Interviewer: The target is a WD40 repeat-like protein from Rhizoctonia solani.

Target sequence: MPGHNTTDTRPAPLVHKGHTSYVNSVAFAPDGNSLASGSWDHTVRTWDAYTPSAIGQPLTGHTGSVFSVSYSPLGDIIASGSRDKTIRLWDTTTRRQVGQPLKAHTGYVNSVAFSPDASLIASGSV

Starting binder: EFPIYIIKGGKVQPVDFDEYYANDPKRKEIYEEYKEKLKKAKNLKEYRKLAKEYLEIFSEFLKEEQ

Predicted complex (target, then binder):
Amino acid sequence: MPGHNTTDTRPAPLVHKGHTSYVNSVAFAPDGNSLASGSWDHTVRTWDAYTPSAIGQPLTGHTGSVFSVSYSPLGDIIASGSRDKTIRLWDTTTRRQVGQPLKAHTGYVNSVAFSPDASLIASGSV
Amino acid sequence: EFPIYIIKGGKVQPVDFDEYYANDPKRKEIYEEYKEKLKKAKNLKEYRKLAKEYLEIFSEFLKEEQ
């Protein structure tokens, strides 16, 4: 299908239309073609940045609000932090959770971040 | 609390900070400095910037362990 406007470098503002509650966090994929969102509805969702439509099904597993999402700089993993006190990692190709939930916090996980080389994750409660 | 995880070979493992601090109290000072900065972050953008700064410093600590 032609019609893609290759001169428009702005991210799509239309994320979150599938979520059933507030969206707490949005992150762009490093190539700018996809967005991830985290919501009070306990899900992480991904969206095409140019044809603002959902990519696949919601990423489910968290049992509380998703406060923070972040993309790996390689675009291969999304990290999410939640009121359920876990960080979960999602493979962007298979759309499956990577490993088990990370449970280093006794409180809500409000923030997650990757190192620039994608080898490290930091997280915190605010 | 400011936990850090290493991603290697499709596996994710927490960093054992006691090992990294054992013989170098400056590493602990830098970690504690950033932990305090992160508590004062005004928003998620500032938090991520500070966390990434520390992660770059921590990566240099790992290189020094050879």

Designer: Every structure and change in binding described here is predicted, not measured.

Interviewer: Quick check on leucine in place of the binder's Ala51: gain, loss, or wash?

Designer: A predicted gain. In helix 3, alanine only grazes the target's Ala113 and Ala122, whereas leucine rests against Ala122 and Ser123, probably filling spare room. Binder Phe2 loses its contact with target Ala122, but this mutant becomes the parent.

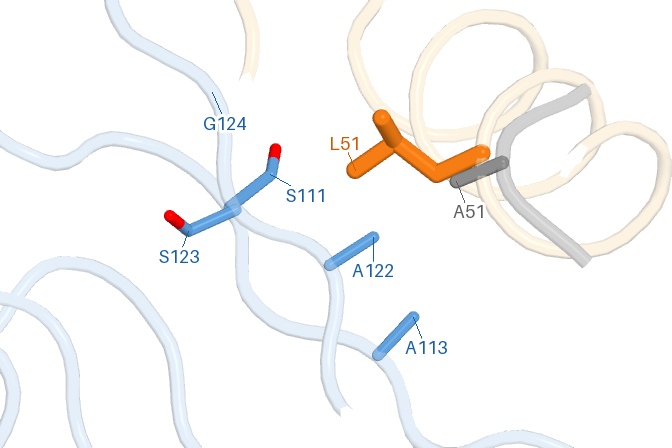
Leucine (orange) in place of Ala51 (gray), with target Ala113, Ala122 and Ser123 in blue. The close-ups each come from a single predicted structure, whose polar contacts are dashed; the discussion ignores those that don't recur across predictions.

Interviewer: Choose one label for phenylalanine in place of Leu51: beneficial, detrimental, or neutral.

Designer: Strongly detrimental, as predicted. Leucine's fit against target Ala122 and Ser123 gives way to a complex that cannot be modelled reliably. The space may suit something larger than alanine yet exclude a rigid ring.

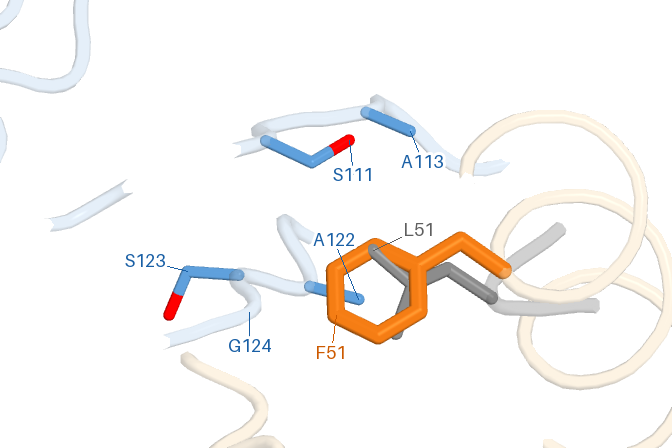
Phenylalanine in place of Leu51, with target Ala113, Ala122 and Ser123.

Interviewer: Should I expect isoleucine in place of Tyr5 to leave binding intact, or change it?

Designer: Expect a change, much for the worse. In strand 1, tyrosine touches target Ile87, Leu102, Ala104 and Ile121, and hydrogen-bonds to the backbones of Ala104 and Ile121. With isoleucine, the binder's placement is uncertain, suggesting that a branched hydrophobic group cannot replace the flat ring.

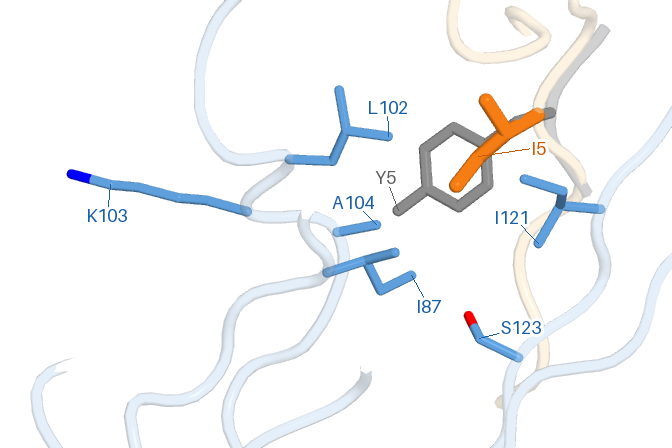
Isoleucine in place of Tyr5, with target Ile87, Leu102, Ala104 and Ile121.

Interviewer: With serine in place of Lys45, does the binder hold on more or less tightly?

Designer: Apparently neither; predicted binding is about the same. Neither residue keeps a lasting contact with the target from this helix 3 position, and the parent retains lysine.

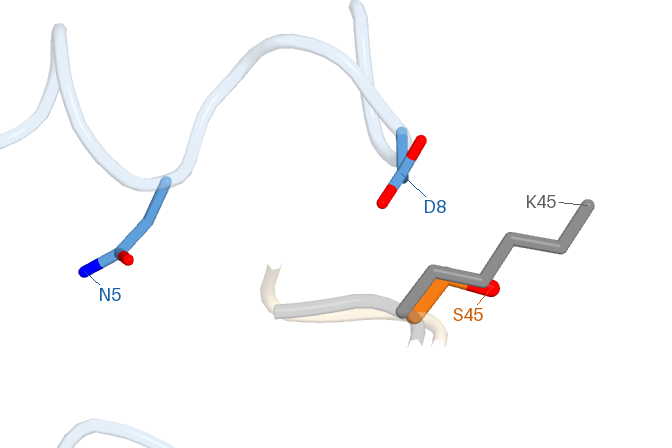
Serine in place of Lys45, with target Asn5 and Asp8.

Interviewer: And threonine in place of Lys45: gain, loss, or wash?

Designer: A predicted wash, again without a stable contact there. Binder Tyr5 loses its hydrogen bond to the target's Ala104 backbone at no evident cost.

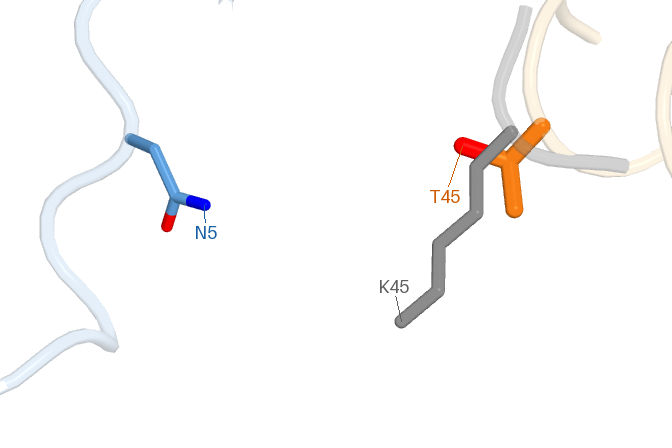
Threonine in place of Lys45, with target Asn5.

Interviewer: Is glycine in place of Ile4 beneficial, detrimental, or neutral?

Designer: Highly detrimental in the prediction. Isoleucine in strand 1 leans on target Ala122, while the mutant has no dependable bound arrangement. Glycine removes the side chain and may also loosen the strand.

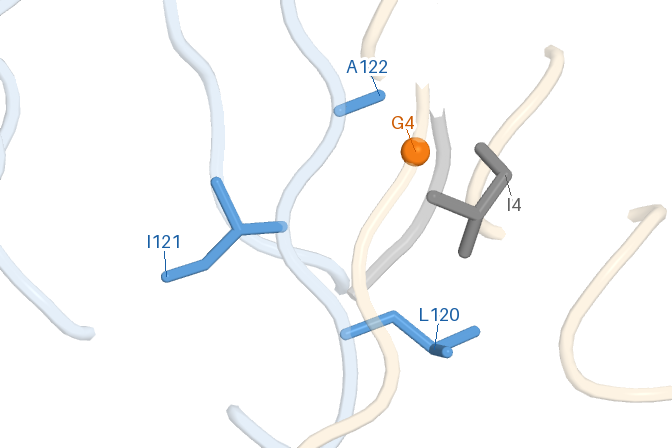
Glycine in place of Ile4, with target Leu120, Ile121 and Ala122.

Interviewer: Would arginine in place of Leu44 leave binding intact, or change it?

Designer: Leave it roughly intact, as modelled. Leucine in helix 3 only brushes target Asn110 and Ser111; arginine hydrogen-bonds to the target's Phe67 backbone. Binder Arg48 gains bonds to target Val69 and Ser70, while binder Tyr5 loses packing against target Ile121. The new bonds bring no net benefit, so leucine stays.

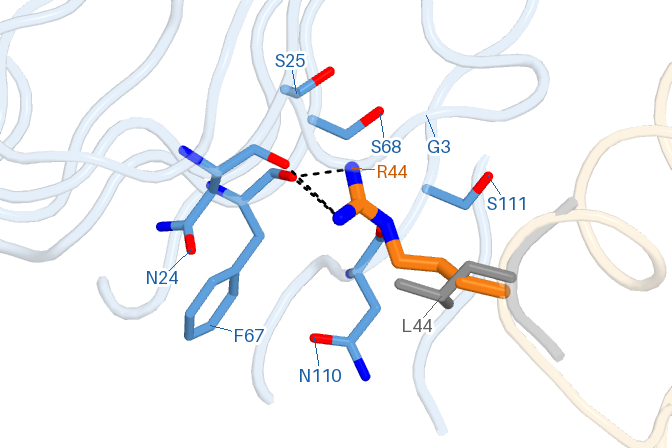
Arginine in place of Leu44, with target Phe67, Asn110 and Ser111.

Interviewer: With isoleucine in place of Lys42, is binding tighter or weaker?

Designer: Neither, by the prediction. This loop position has no persistent target contact either way. Binder Leu51 picks up target Ala113, but the parent is unchanged.

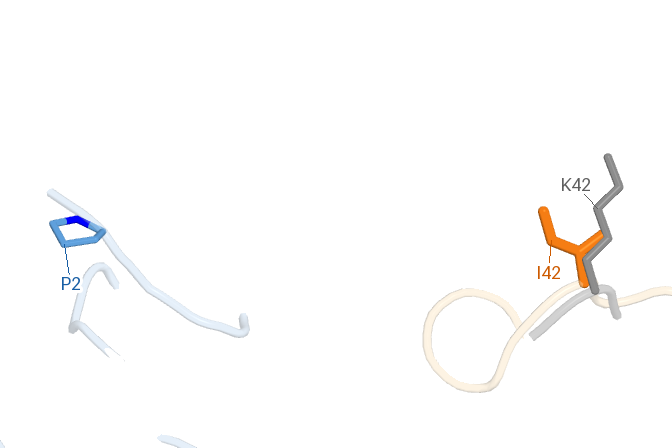
Isoleucine in place of Lys42, with target Pro2.

Interviewer: Quick check on glutamate in place of Ile4: gain, loss, or wash?

Designer: A large predicted loss, with no trustworthy placement of the binder. Isoleucine offers target Ala122 a nonpolar surface, and burying a charge there is probably costly.

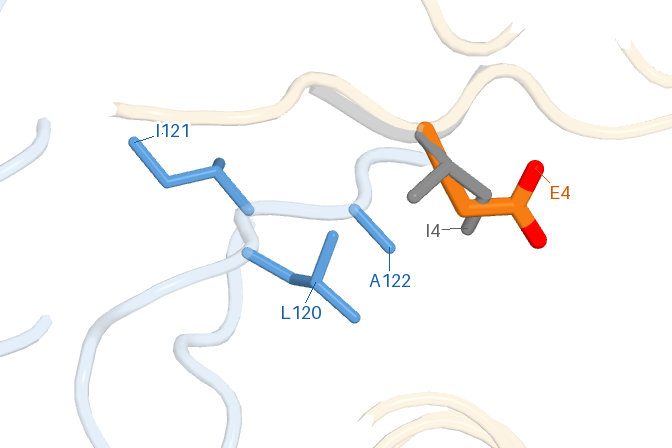
Glutamate in place of Ile4, with target Leu120, Ile121 and Ala122.

Interviewer: Which label fits tryptophan in place of Ile4: beneficial, detrimental, or neutral?

Designer: Detrimental, as computed. Tryptophan still meets target Ala122, and both it and binder Pro3 gain hydrogen bonds to target Ser123. However, binder Tyr5 and Leu55 lose packing against target Ile121, and binder Val12 leaves target Leu89. The bulky ring seems to unsettle its neighbours.

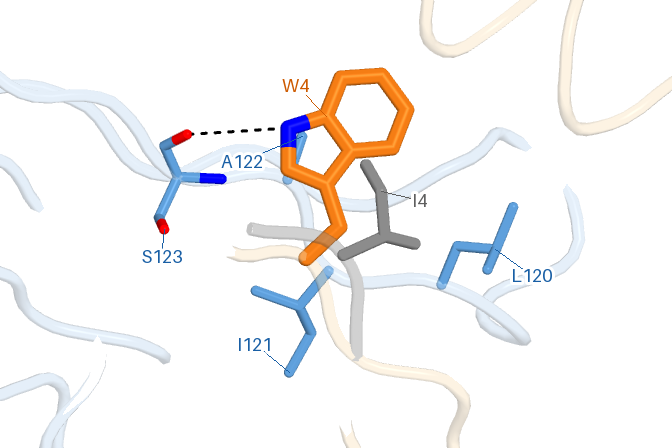
Tryptophan in place of Ile4, with target Ile121, Ala122 and Ser123.

Interviewer: Should I expect glutamate in place of Pro3 to leave binding intact, or change it?

Designer: Expect a change, much for the better. This strand 1 position keeps its contacts with target Ala104 and His105 and its backbone pairing with Ser123. Glutamate also reaches target Thr106 and hydrogen-bonds to the His105 and Thr106 backbones, a loop that plausibly suits a flexible hydrogen-bond acceptor.

Elsewhere, binder Glu1 pairs with the backbone of target Ser125, binder Tyr47 meets that same serine, and binder Ile4 reaches target Leu120. Binder Tyr5 gives up target Ala104 and its packing against Ile121. This mutant becomes the parent.

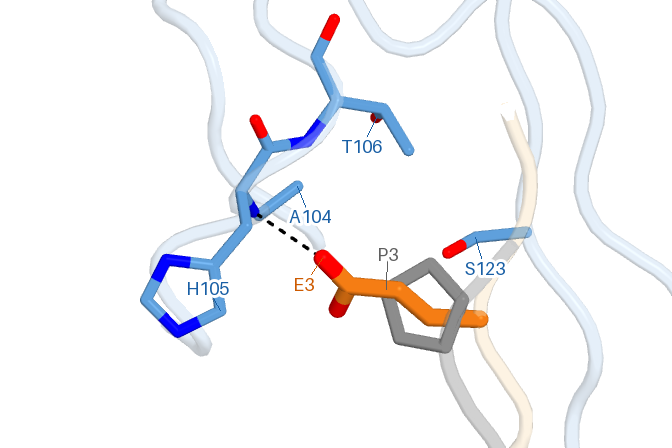
Glutamate in place of Pro3, with target Ala104, His105, Thr106 and Ser123.

Interviewer: With threonine in place of Phe2, does the binder hold on more or less tightly?

Designer: Far less tightly, the prediction says. Both residues only skim the target around Ser123 from strand 1. But binder Glu3 loses its bonds to the target's His105 and Thr106 backbones and its packing against Thr106, and new contacts elsewhere do not compensate. Phenylalanine may help position its neighbour.

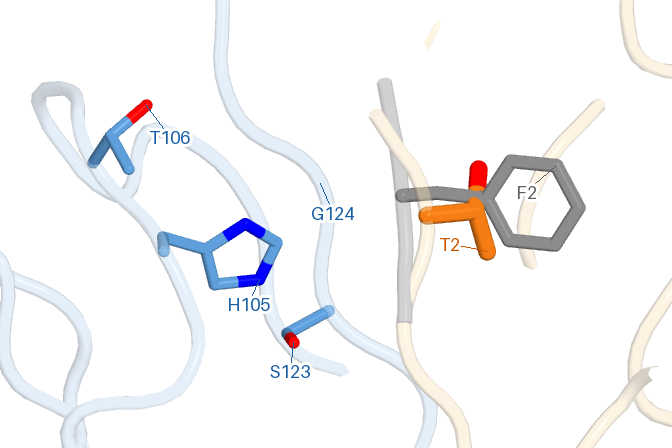
Threonine in place of Phe2, with target His105, Thr106 and Ser123.

Interviewer: Aspartate in place of Glu1: gain, loss, or wash?

Designer: A predicted loss. The tip of strand 1 still pairs with target Ser125 but no longer rests on Thr106, perhaps because aspartate is shorter. Binder Ile4 also loses target Leu120.

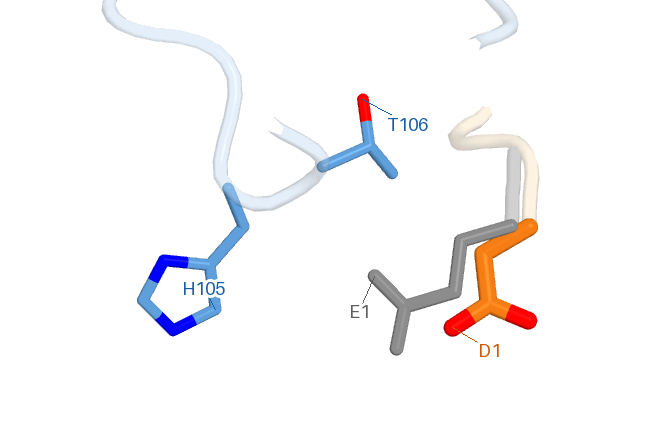
Aspartate in place of Glu1, with target His105 and Thr106.

Interviewer: Choose a label for methionine in place of Phe58: beneficial, detrimental, or neutral.

Designer: Detrimental, as modelled. Both touch target Leu120 from helix 3, so that contact alone does not explain it. Binder Lys63 gains target Asp117, but binder Glu3 loses its bond to target Thr106, and binder Leu51 comes away from target Ser123.

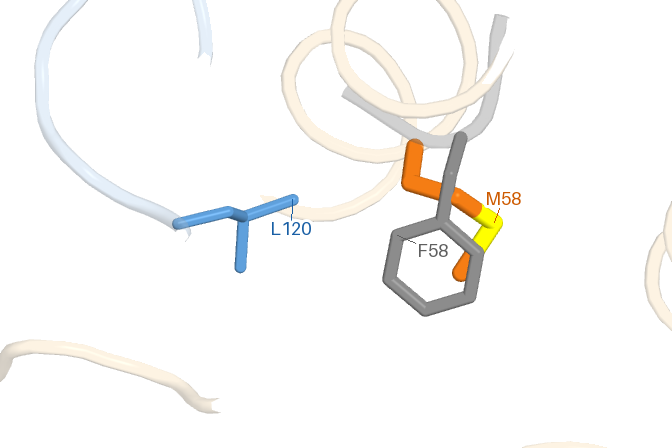
Methionine in place of Phe58, with target Leu120.

Interviewer: Would tyrosine in place of Leu55 preserve binding, or change it?

Designer: Predicted binding becomes much worse. Leucine in helix 3 nestles among target Ala113, Phe114, Ser115, Leu120 and Ala122. The mutant yields no reliable complex, probably because tyrosine is too large for that space.

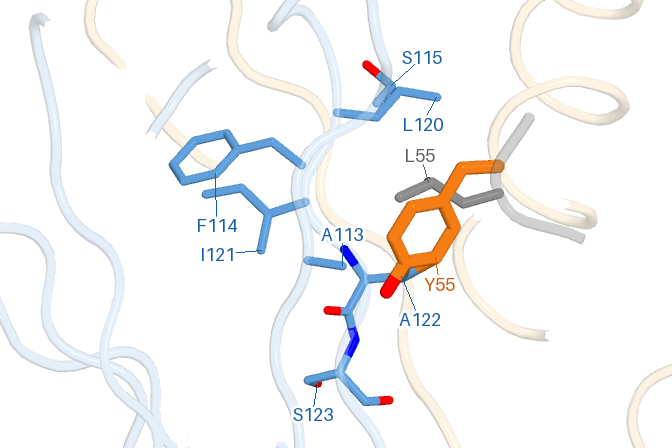
Tyrosine in place of Leu55, with target Ala113, Phe114, Ser115, Leu120 and Ala122.

Interviewer: With serine in place of Leu55, is binding tighter or weaker?

Designer: Far weaker, as predicted. Serine touches target Ser115 and hydrogen-bonds to its backbone, but abandons leucine's other partners. Binder Glu3 also loses its bonds to target His105 and Thr106. Despite some new packing elsewhere, a small polar group seems a poor exchange for nonpolar bulk.

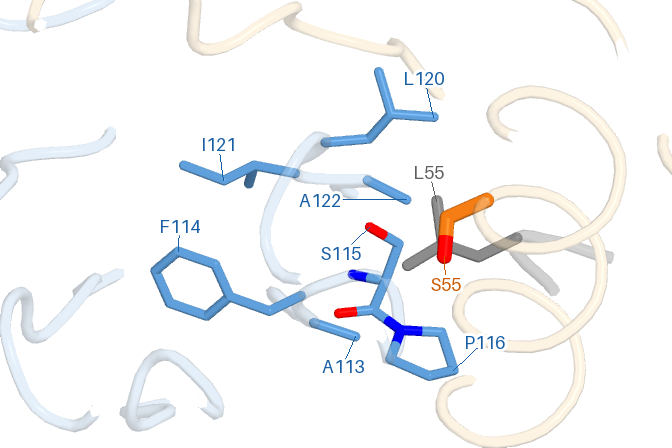
Serine in place of Leu55, with target Ala113, Ser115, Leu120 and Ala122.

Interviewer: Quick check on phenylalanine in place of Tyr5: gain, loss, or wash?

Designer: A predicted gain, and this mutant becomes the parent. Both residues lie against target Ile87 and Leu102 and pair with the Ile121 backbone, so the contacts do not explain it. Tyrosine's bond to target Ala104 is already gone, and shedding an unused hydroxyl may help beside nonpolar residues.

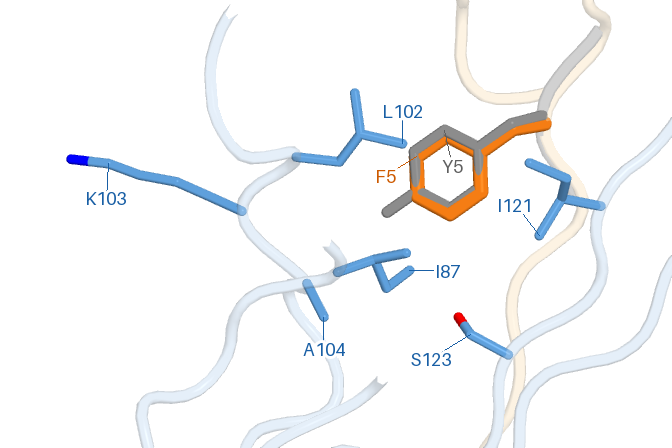
Phenylalanine in place of Tyr5, with target Ile87, Leu102, Ala104 and Ile121.

Interviewer: Is valine in place of Ile4 beneficial, detrimental, or neutral?

Designer: Severely detrimental in the prediction. Just one carbon smaller, valine hardly reaches target Leu120 and Ala122, where isoleucine sits snugly. Binder Arg48 also trades target Phe67, Asn110 and Ser111 for a bond to Ser68. Although some packing appears elsewhere, position 4 seems to need a close match in size.

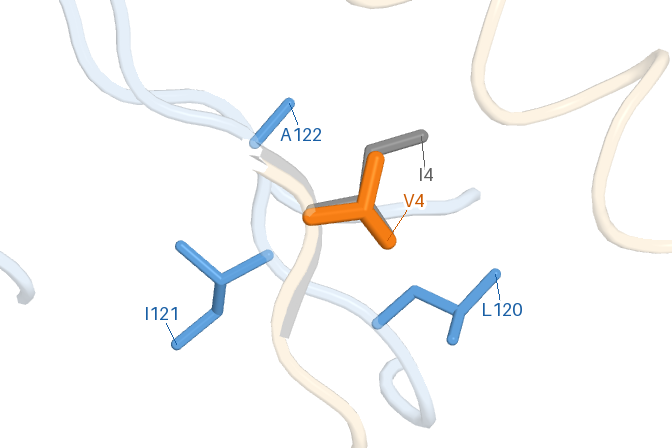
Valine in place of Ile4, with target Leu120, Ile121 and Ala122.

Interviewer: Should I expect lysine in place of Ile7 to leave binding intact, or change it?

Designer: Expect a large change for the worse. This strand 1 position keeps its backbone pairing and contact with target Ser119 but loses Phe114 and Ile121. Those hydrophobic side chains are probably poor partners for a charged one.

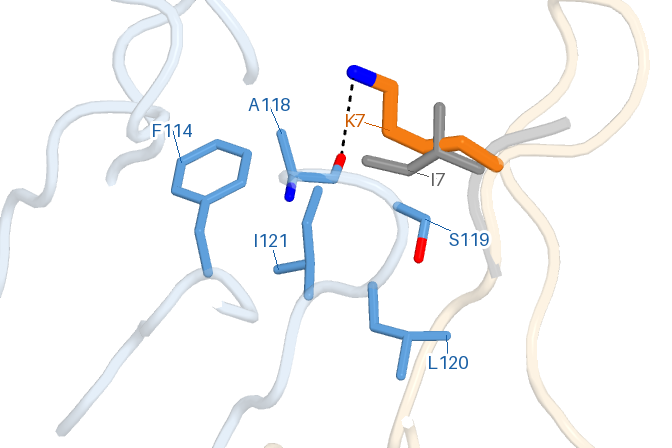
Lysine in place of Ile7, with target Phe114, Ser119 and Ile121.

Interviewer: Which design comes out best overall?

Designer: The one carrying glutamate in place of Pro3, phenylalanine in place of Tyr5 and leucine in place of Ala51. It is predicted to bind far better than the starting binder, and its interface is modelled with confidence.

Final sequence: EFEIFIIKGGKVQPVDFDEYYANDPKRKEIYEEYKEKLKKAKNLKEYRKLLKEYLEIFSEFLKEEQ

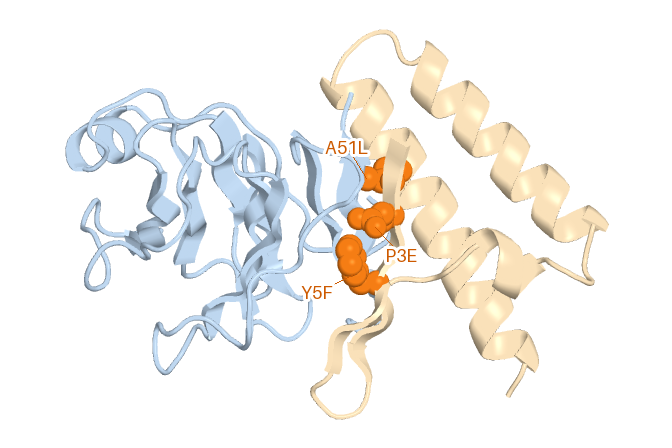
The final complex, with the target pale blue, the binder pale orange, and the substituted Glu3, Phe5 and Leu51 side chains as orange spheres.

Interviewer: What does this target want from a binder?

Designer: The predictions favor a strand that pairs with the target backbone at Ser119, Ile121, Ser123 and Ser125. Along it, they prefer glutamates at binder positions 1 and 3, reaching the target loop around Thr106, with Phe2 between them. Nonpolar side chains follow: Ile4 against target Leu120 and Ala122, Phe5 against target Ile87 and Leu102, and Ile7 against target Phe114 and Ile121.

In helix 3, they favor leucines at 51 and 55 over target Ala122, and phenylalanine rather than methionine at 58, although that residue is not among the final contacts. Binder Tyr47 and Arg48 also engage the target, but alternatives there are untested. The substitutions at 42, 44 and 45 make little difference.

The predictions argue against oversized rings at 4, 51 and 55, smaller side chains at 1, 2, 4 and 55, isoleucine at 5, and charge at 4 or 7. An added hydrogen bond does not appear to repay the loss of well-fitted hydrophobic packing.